A tyrosine projects from a loop at one edge of this binding site, offering both an aromatic face and a hydroxyl group. The target is a kinase-like domain-containing protein from Rhizophagus clarus, and the binder is a helical minibinder of 66 residues. Every structure and outcome here is a prediction from a structural model, not a measurement.

Target sequence: MGILCGKNSTGYCYRTGLGTKSDLKKAFYWCEKAADDGNIIAMYNLGLCYINGKGVKKDYNKAFELFKQSAEEGCPTNLGEEIAQYNLALMYEKGNGITKDIDKAIFWYNKSANQGYEKAKNNLERLHK

Starting binder: PNLSRDELIAEIRRLAAQVREVKRNGSDIAVLRQLMIRSHDLREDNPSDDDEVSLAFEDFHAELAA

The predicted pose of the binder on its target:
């Protein structure tokens, strides 16, 4: 479906449907602009774009920086903080974009789990084996 | 789990519609947080390299962030 929602040229209006590399680049552009404005959800999503190479060339170092920004102190209304903390912990555990550090992975899994994110709790239990 | 590509896209779009409805009804942060968690779990439970799946998730995140 190629319907635009009538938003301005910033790309805030997203159509549903057909996957193309052009549409993914437009999504990346919107996400980058929103992240530059401090939107934590956009920082998280931009990090995923860099991990998966969707709309942009893969770059684990940039993904790490974005997840770190998203995972660190935010206000209570900041959606997605616990998910960003979880993904930051995964990056420390696997050494993606940063030197592997299991102690830091456990630290960030704990912060995510303390906010109620169940997958972070499961990973803590796995690592205690 | 084992969602087909089309089933996955449909589920992501259903979640995006729920975000729109919640925002029309006062933007309850707790509900929006649960929808974001469900979207993240959906992505992890159904990994995909498909560009249309990726776009569906981008559309969901745009609704959430707007």
């Amino acid at each position: 479906m190629g319907i635009l929602c009538g938003k301005n040229s910033t790309g805030y209006c997203y159509r549903t449907g057909l996957g193309t590399k052009s549409d993914l680049k437009k999504a990346f552009y919107w996400c980058e602009k929103a992240a530059d404005d401090g939107n934590i959800i956009a920082m998280y999503n931009l990090g995923l774009c860099y991990i998966n190479g969707k709309g942009v060339k893969k770059d684990y170092n940039k993904a790490f920086e974005l997840f770190k920004q998203s995972a660190e102190e935010g206000c209570p209304t900041n959606l997605g903080e616990e998910i960003a903390q979880y993904n930051l912990a995964l990056m420390y555990e696997k050494g993606n974009g940063i030197t592997k550090d299991i102690d830091k992975a456990i630290f960030w899994y704990n912060k995510s789990a303390n906010q109620g994110y169940e997958k972070a709790k499961n990973n803590l239990e796995r690592l205690h084996k | 789990p084992n969602l087909s590509r089309d089933e996955l896209i449909a589920e992501i779009r259903r979640l995006a519609a729920q975000v729109r409805e919640v925002k029309r009804n006062g933007s309850d942060i707790a509900v929006l947080r649960q929808l974001m968690i469900r979207s993240h779990d959906l992505r992890e439970d159904n990994p995909s390299d498909d560009d249309e799946v990726s776009l569906a998730f981008e559309d969901f995140h745009a609704e959430l962030a707007a």

The binder's second helix lies near that tyrosine, the target's Tyr117, while its third runs past the target's Tyr14, Leu24 and Asn45. Each variant replaces binder residues in the current lead, initially the starting design.

## Along the third helix

In Glu52Ser/Leu55Tyr/Glu58Asn, Glu52 has no regular partner, Leu55 rests against the target's Asp23 and Leu24, and Glu58 touches its Ala27 and hydrogen-bonds to its Asn45. Is predicted binding lower or higher afterward?

Lower, and the variant cannot be placed reliably. Tyrosine may crowd the leucine's space, but no replacement can be singled out.

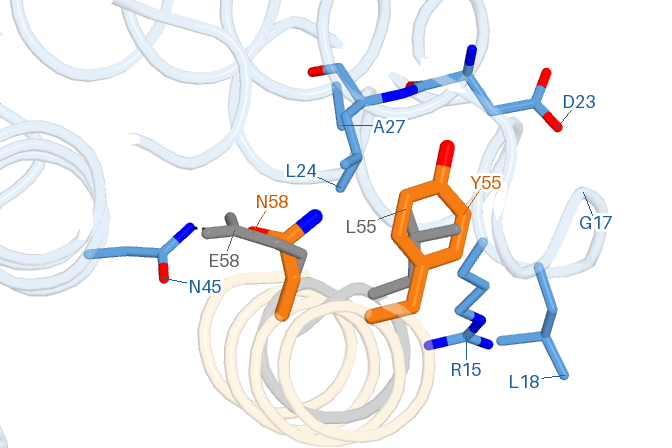
Leu55Tyr and Glu58Asn near the target's Asp23, Leu24, Ala27 and Asn45, with old side chains gray, new ones orange and target residues blue. The close-ups each come from a single predicted structure, whose polar contacts are dashed; the text goes by what most predictions agree on, which may be fewer bonds.

## Two aspartates and an alanine

Asp45Glu/Asp51Asn/Ala62Pro alters salt bridges from Asp45 to the target's Lys119 and from Asp51 to its Lys21 and Lys54, plus Ala62's contact with its Tyr14. Does this reduce predicted affinity?

Yes, sharply, leaving no dependable binding geometry. Proline lacks the backbone hydrogen a helix needs, making it a plausible culprit.

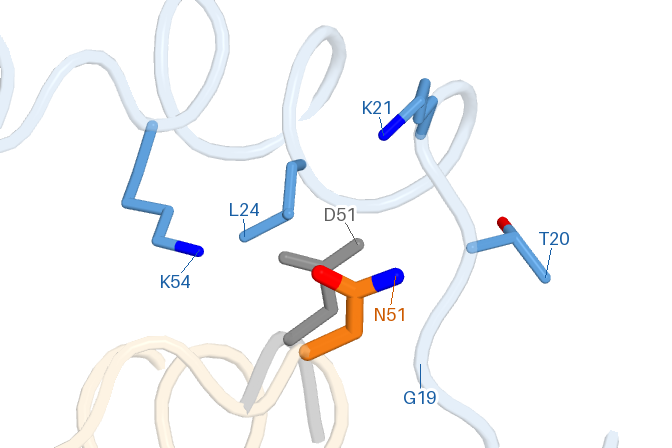
Asp51Asn, overlaid on the earlier pose, near the target's Lys21, Leu24 and Lys54.

## Position 58

Glu58Met changes only the glutamate beside the target's Ala27 and Asn45. Relative to the current lead, is this a tighter or looser binder in the model?

Tighter, and it becomes the lead. Methionine keeps the Ala27 contact, reaches the target's Cys49, and shows a backbone hydrogen bond with the target's Tyr14. This largely nonpolar recess probably prefers a flexible hydrophobic chain to a charge.

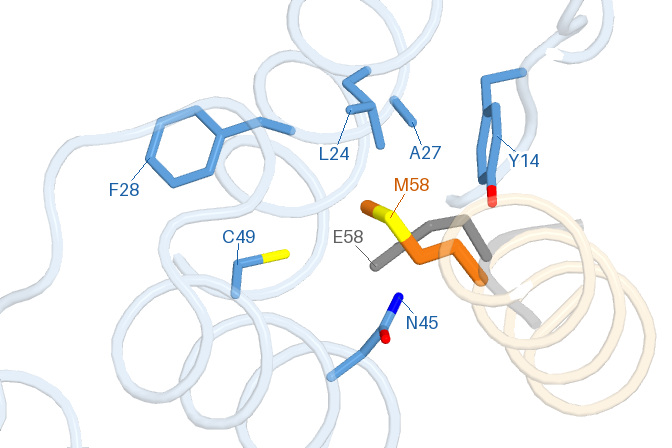
Glu58Met among the target's Tyr14, Ala27, Asn45 and Cys49.

## Position 40

His40Asn replaces a ring that touches the target's Ile83, Tyr86 and Tyr117 and hydrogen-bonds to its Asn87 and Tyr117. Is computed binding lower or higher?

Essentially the same, so the lead stays. Asparagine still touches Ile83 and hydrogen-bonds to the target's Tyr44 and Tyr117, apparently a fair exchange.

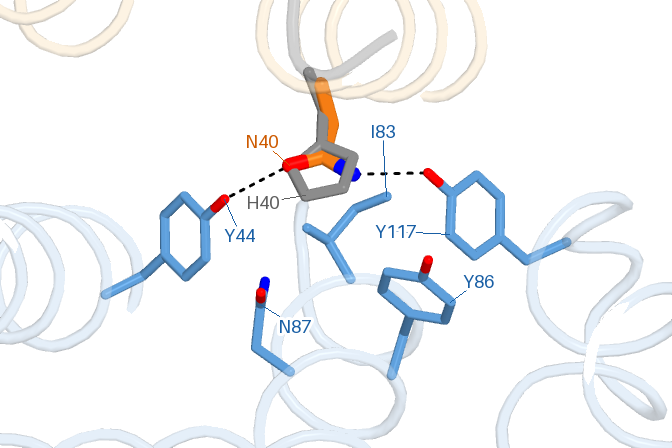
His40Asn beside the target's Tyr44, Ile83, Asn87 and Tyr117.

## Across both contact helices

Met36Pro/His40Gln/Asp59Glu changes the same histidine, along with Met36, lying against the target's Tyr44 and Gly80, and Asp59, which has a backbone hydrogen bond with its Tyr14. Does modelled affinity fall?

Yes, greatly, and no convincing complex forms. Proline likely disturbs the second helix while removing a hydrophobic contact, though its effect is not isolated.

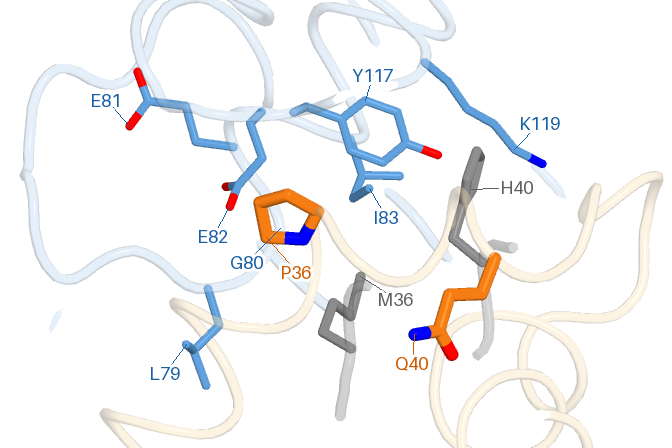
His40Gln and Met36Pro, overlaid on the earlier pose, near the target's Gly80, Ile83 and Tyr117.

## Position 29

Ile29Leu reshapes a side chain that only grazes the target's Leu79. Is the variant predicted to be tighter or looser?

Neither, and it is set aside. Leucine meets the target's Thr77, a peripheral contact that seems to add little.

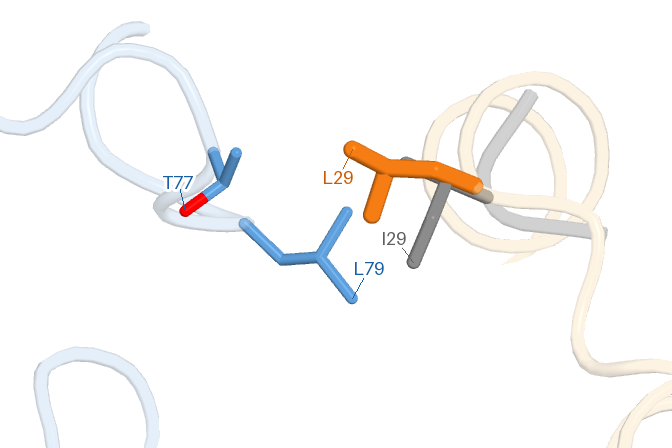
Ile29Leu near the target's Thr77 and Leu79.

## Position 22

Val22Thr adds a hydroxyl at a first-helix position with no lasting target contact. Is predicted binding lower or higher?

About the same, and the lead stands. Threonine resembles valine in shape and likewise finds no partner.

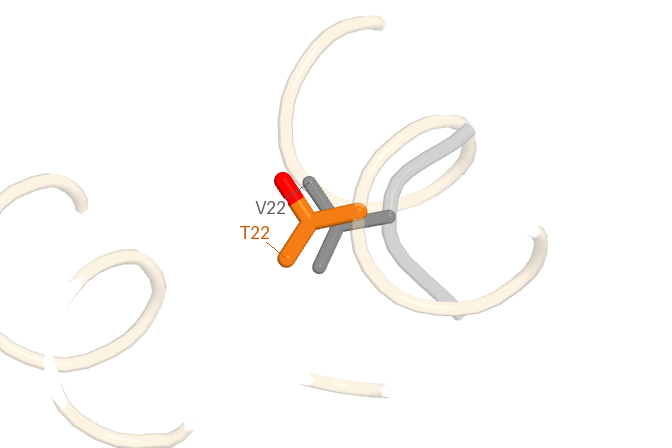
Val22Thr, with no target residue close enough to draw.

## The connecting loop

Asp49Gln neutralizes a residue that holds the target's Lys54 through a salt bridge and a backbone hydrogen bond. Does it reduce computed affinity?

No, affinity seems steady, and the lead is unchanged. The backbone bond survives, suggesting that this charge is dispensable.

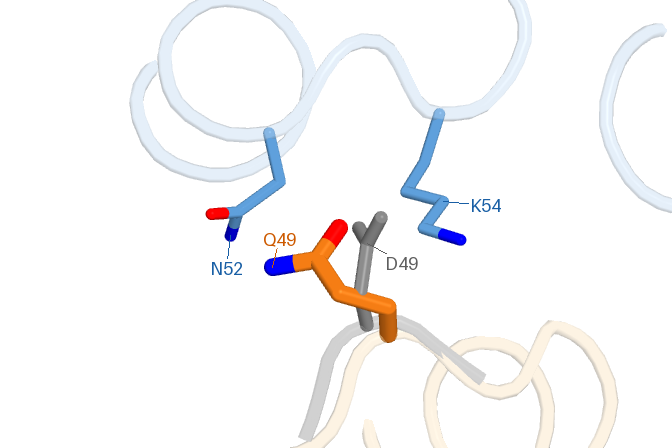
Asp49Gln beside the target's Asn52 and Lys54.

## Positions 37, 43 and 59

In Ile37Arg/Arg43Met/Asp59Glu, Ile37 leans on the target's Tyr117, Arg43 touches its Leu48, and Asp59 has the backbone bond with its Tyr14. Does the model make this variant tighter or looser?

Tighter, and all three enter the lead. Arg37 lies along the target's Ile83 and Tyr117, forms a salt bridge with its Glu82, and hydrogen-bonds to the backbone of its Gln115 and Gly116. Glu59 pairs with the target's Arg15, while Met43 has no regular partner. Arginine's long stem and charged tip seem well matched to this spot, though the credit cannot be divided.

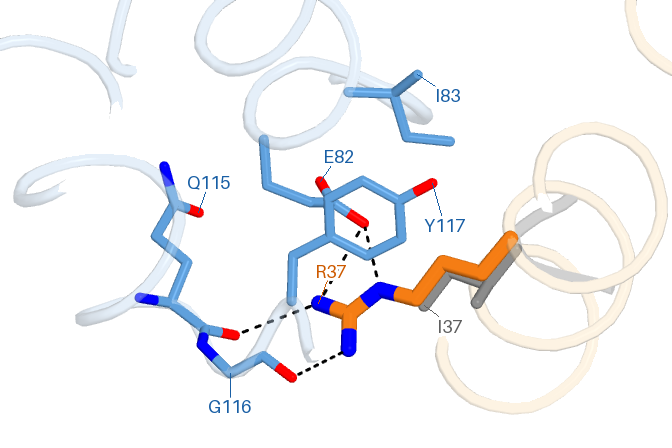
Ile37Arg among the target's Glu82, Ile83, Gln115, Gly116 and Tyr117.

## Two arginines and a leucine

Arg33Leu/Arg37Ile/Leu64His changes Arg33, which contacts the target's Glu82 and Pro76 backbone, the newly added Arg37, and Leu64, which rests on the target's Ile41. Is modelled binding lower or higher?

Much lower, with no trustworthy placement. Removing both positive charges beside Glu82 is a reasonable explanation, although histidine may contribute.

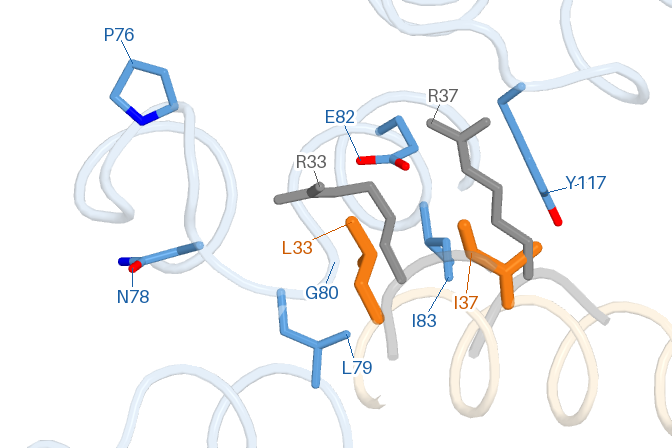
Arg37Ile and Arg33Leu near the target's Pro76, Glu82, Ile83 and Tyr117.

## Along the second helix

Arg37Ala/Asp41Glu/Glu44Gly shortens Arg37 and alters two acids touching the target's Lys119: Asp41 hydrogen-bonds to the target's Tyr117, and Glu44 to its Tyr86. Does predicted affinity decrease?

Yes, substantially. Ala37 and Glu41 lose their hold on the target, and Gly44 merely brushes Lys119. Much of this helix's polar network is gone, and glycine may also loosen the helix.

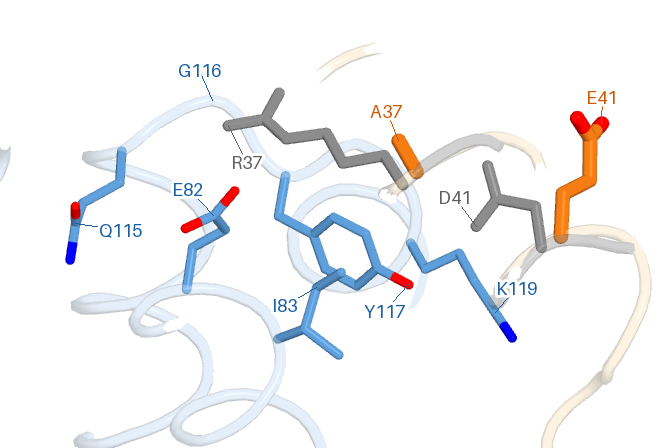
Arg37Ala and Asp41Glu near the target's Glu82, Tyr117 and Lys119.

## Positions 37, 50 and 63

Arg37Asn/Asp50Ser/Glu63Asp changes the arginine paired with the target's Glu82, an aspartate skimming its Lys54, and an unpartnered glutamate. Is a tighter or looser binder expected?

Looser. Asn37 hydrogen-bonds to Glu82 but loses the salt bridge and the bonds to the target's loop backbone, probably for lack of charge and reach. A new salt bridge from Asp63 to the target's Arg15 does not rescue the variant.

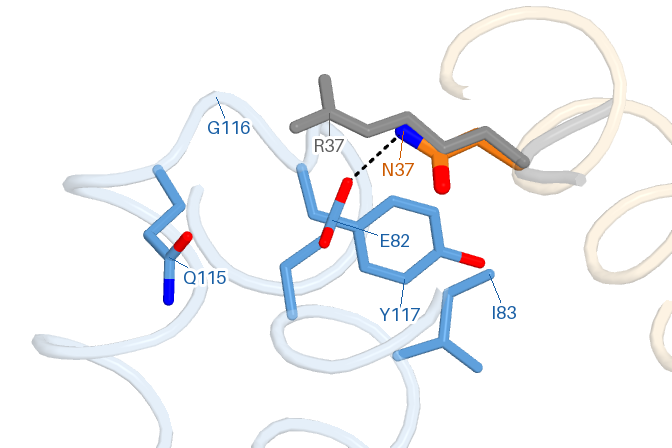
Arg37Asn near the target's Glu82, Gln115, Gly116 and Tyr117.

## Position 23

Lys23Ser shortens a first-helix residue with no consistent target contact. Is computed binding lower or higher?

Far lower. Serine makes no contact either, yet the binder's Asp49 and Asp51 lose bonds to the target's Lys54. The effect may act through the binder's fold, but contacts at position 23 do not explain it.

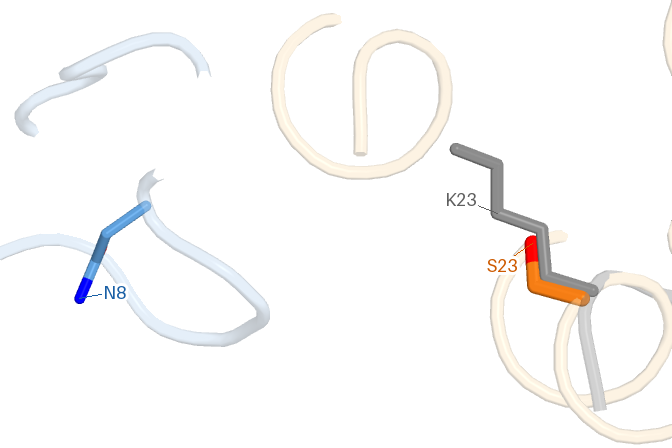
Lys23Ser with the target's Asn8.

## Positions 29, 37 and 44

Ile29Thr/Arg37Asn/Glu44Asp replaces Ile29, now against the target's Leu79, Arg37 at its Glu82, and Glu44, bonded to its Tyr86. Does this reduce modelled affinity?

Yes. Thr29 scarcely reaches Leu79, Asn37 again misses the loop backbone, and Asp44 pairs with the target's Lys119 but leaves Tyr86. Shorter side chains seem unable to span these gaps.

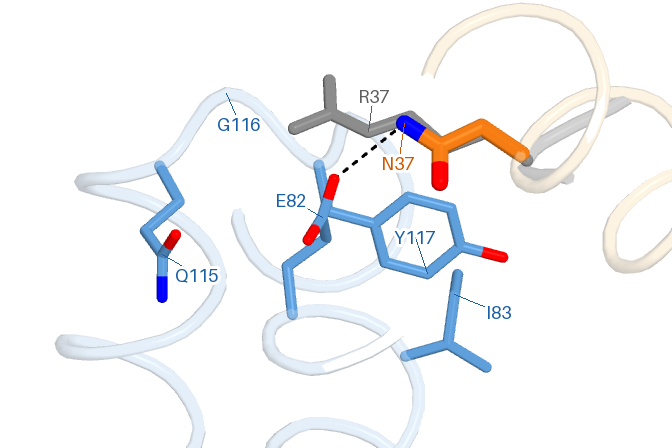
Arg37Asn beside the target's Glu82, Ile83 and Tyr117.

## Both ends of the third helix

Asp51Arg/Glu52Arg/Leu64Ser reverses the charges of Asp51, paired with the target's Lys54, and Glu52, paired with its Arg15, and shrinks Leu64 beside its Ile41. Is the prediction tighter or looser?

Neither, so the lead remains. Arg51 stretches along the target's Thr20, Lys21 and Leu24 and hydrogen-bonds to its Gly19 backbone, perhaps offsetting the lost salt bridges. Arg52 and Ser64 make only glancing contacts.

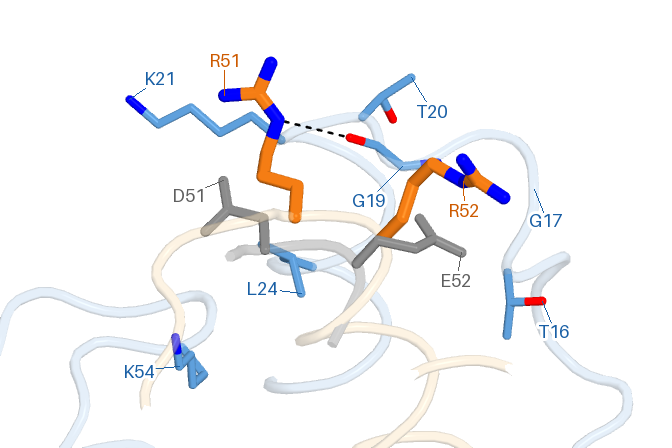
Asp51Arg and Glu52Arg near the target's Gly19, Thr20, Lys21 and Lys54.

## Positions 21, 39 and 40

Glu21Arg/Ser39Thr/His40Asn changes two residues without regular partners, plus His40, which now touches the target's Ile83 and hydrogen-bonds to its Tyr44. Is predicted binding lower or higher?

Higher, and this becomes the lead. Asn40 keeps both interactions and nestles against Tyr44, while Arg21 and Thr39 remain unpartnered. The binder's Met58 and Ala65 gain backbone hydrogen bonds with the target's Asn45 and Asn39, respectively. His40Asn alone was neutral in an earlier lead, so the gain may depend on the combination.

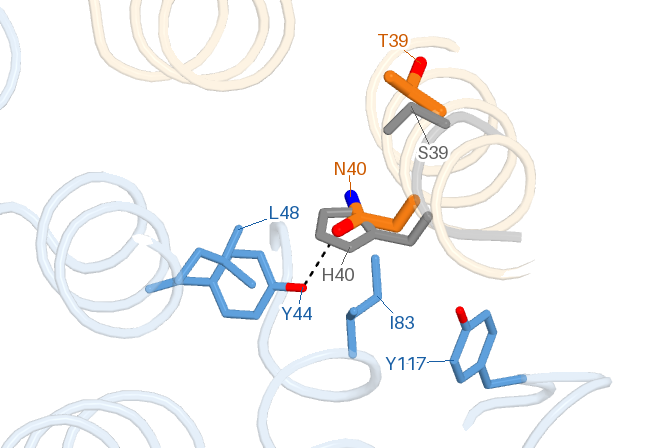
His40Asn and Ser39Thr near the target's Tyr44, Leu48, Ile83 and Tyr117.

## Positions 2, 22 and 34

Asn2His/Val22Thr/Gln34Arg changes three residues that make no sustained target contact. Does it reduce computed affinity?

No, affinity seems steady, and none is kept. The new side chains also stay clear of the target.

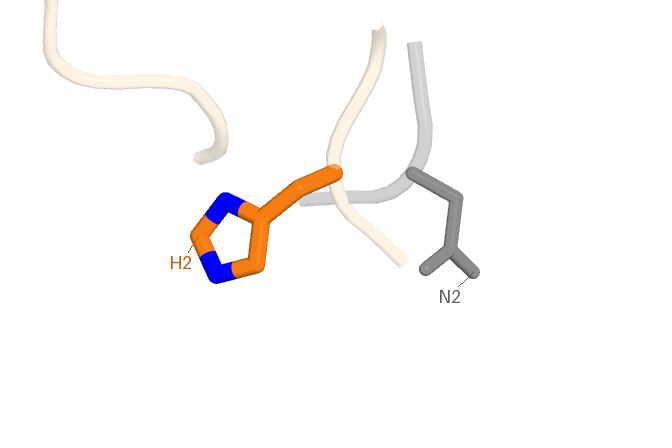
Asn2His, with no target residue close enough to draw.

## What the predictions favor

The best design carries Glu21Arg/Ile37Arg/Ser39Thr/His40Asn/Arg43Met/Glu58Met/Asp59Glu. It is predicted to bind far better than the start, with a confidently modelled interface.

Final binder: PNLSRDELIAEIRRLAAQVRRVKRNGSDIAVLRQLMRRTNDLMEDNPSDDDEVSLAFMEFHAELAA

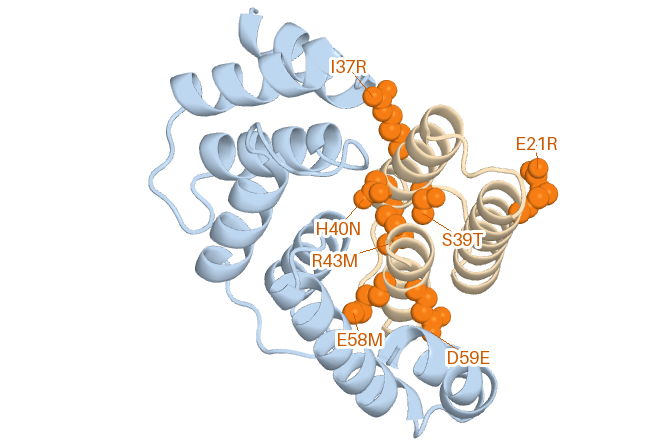
The final complex, with the target pale blue, the binder pale orange and side chains that differ from the start as orange spheres.

On the binder's second helix, the predictions favor arginine at 37, reaching the target's Glu82 and loop backbone. Every variant that removes it fares worse, though always alongside other replacements. Around it, the binder's Leu32 and Met36 cover the target's Leu79, asparagine or histidine at 40 bonds to the target's Tyr44, and acids at 41, 44 and 45 serve the target's Tyr117, Tyr86 and Lys119.

On the third helix, methionine at 58, against the target's Ala27 and Cys49, gives the only gain isolated to one replacement. The binder's Leu55, Phe57 and His61 extend the contact over the target's Leu24, Leu48 and Tyr44. Charges at 49, 51 and 52 appear negotiable.

The predictions argue against prolines in the contact helices, stripping the positive charges beside the target's Glu82, and shortening the side chains at 37 and 44. They also favor keeping the binder's Lys23, even though it makes no steady contact of its own.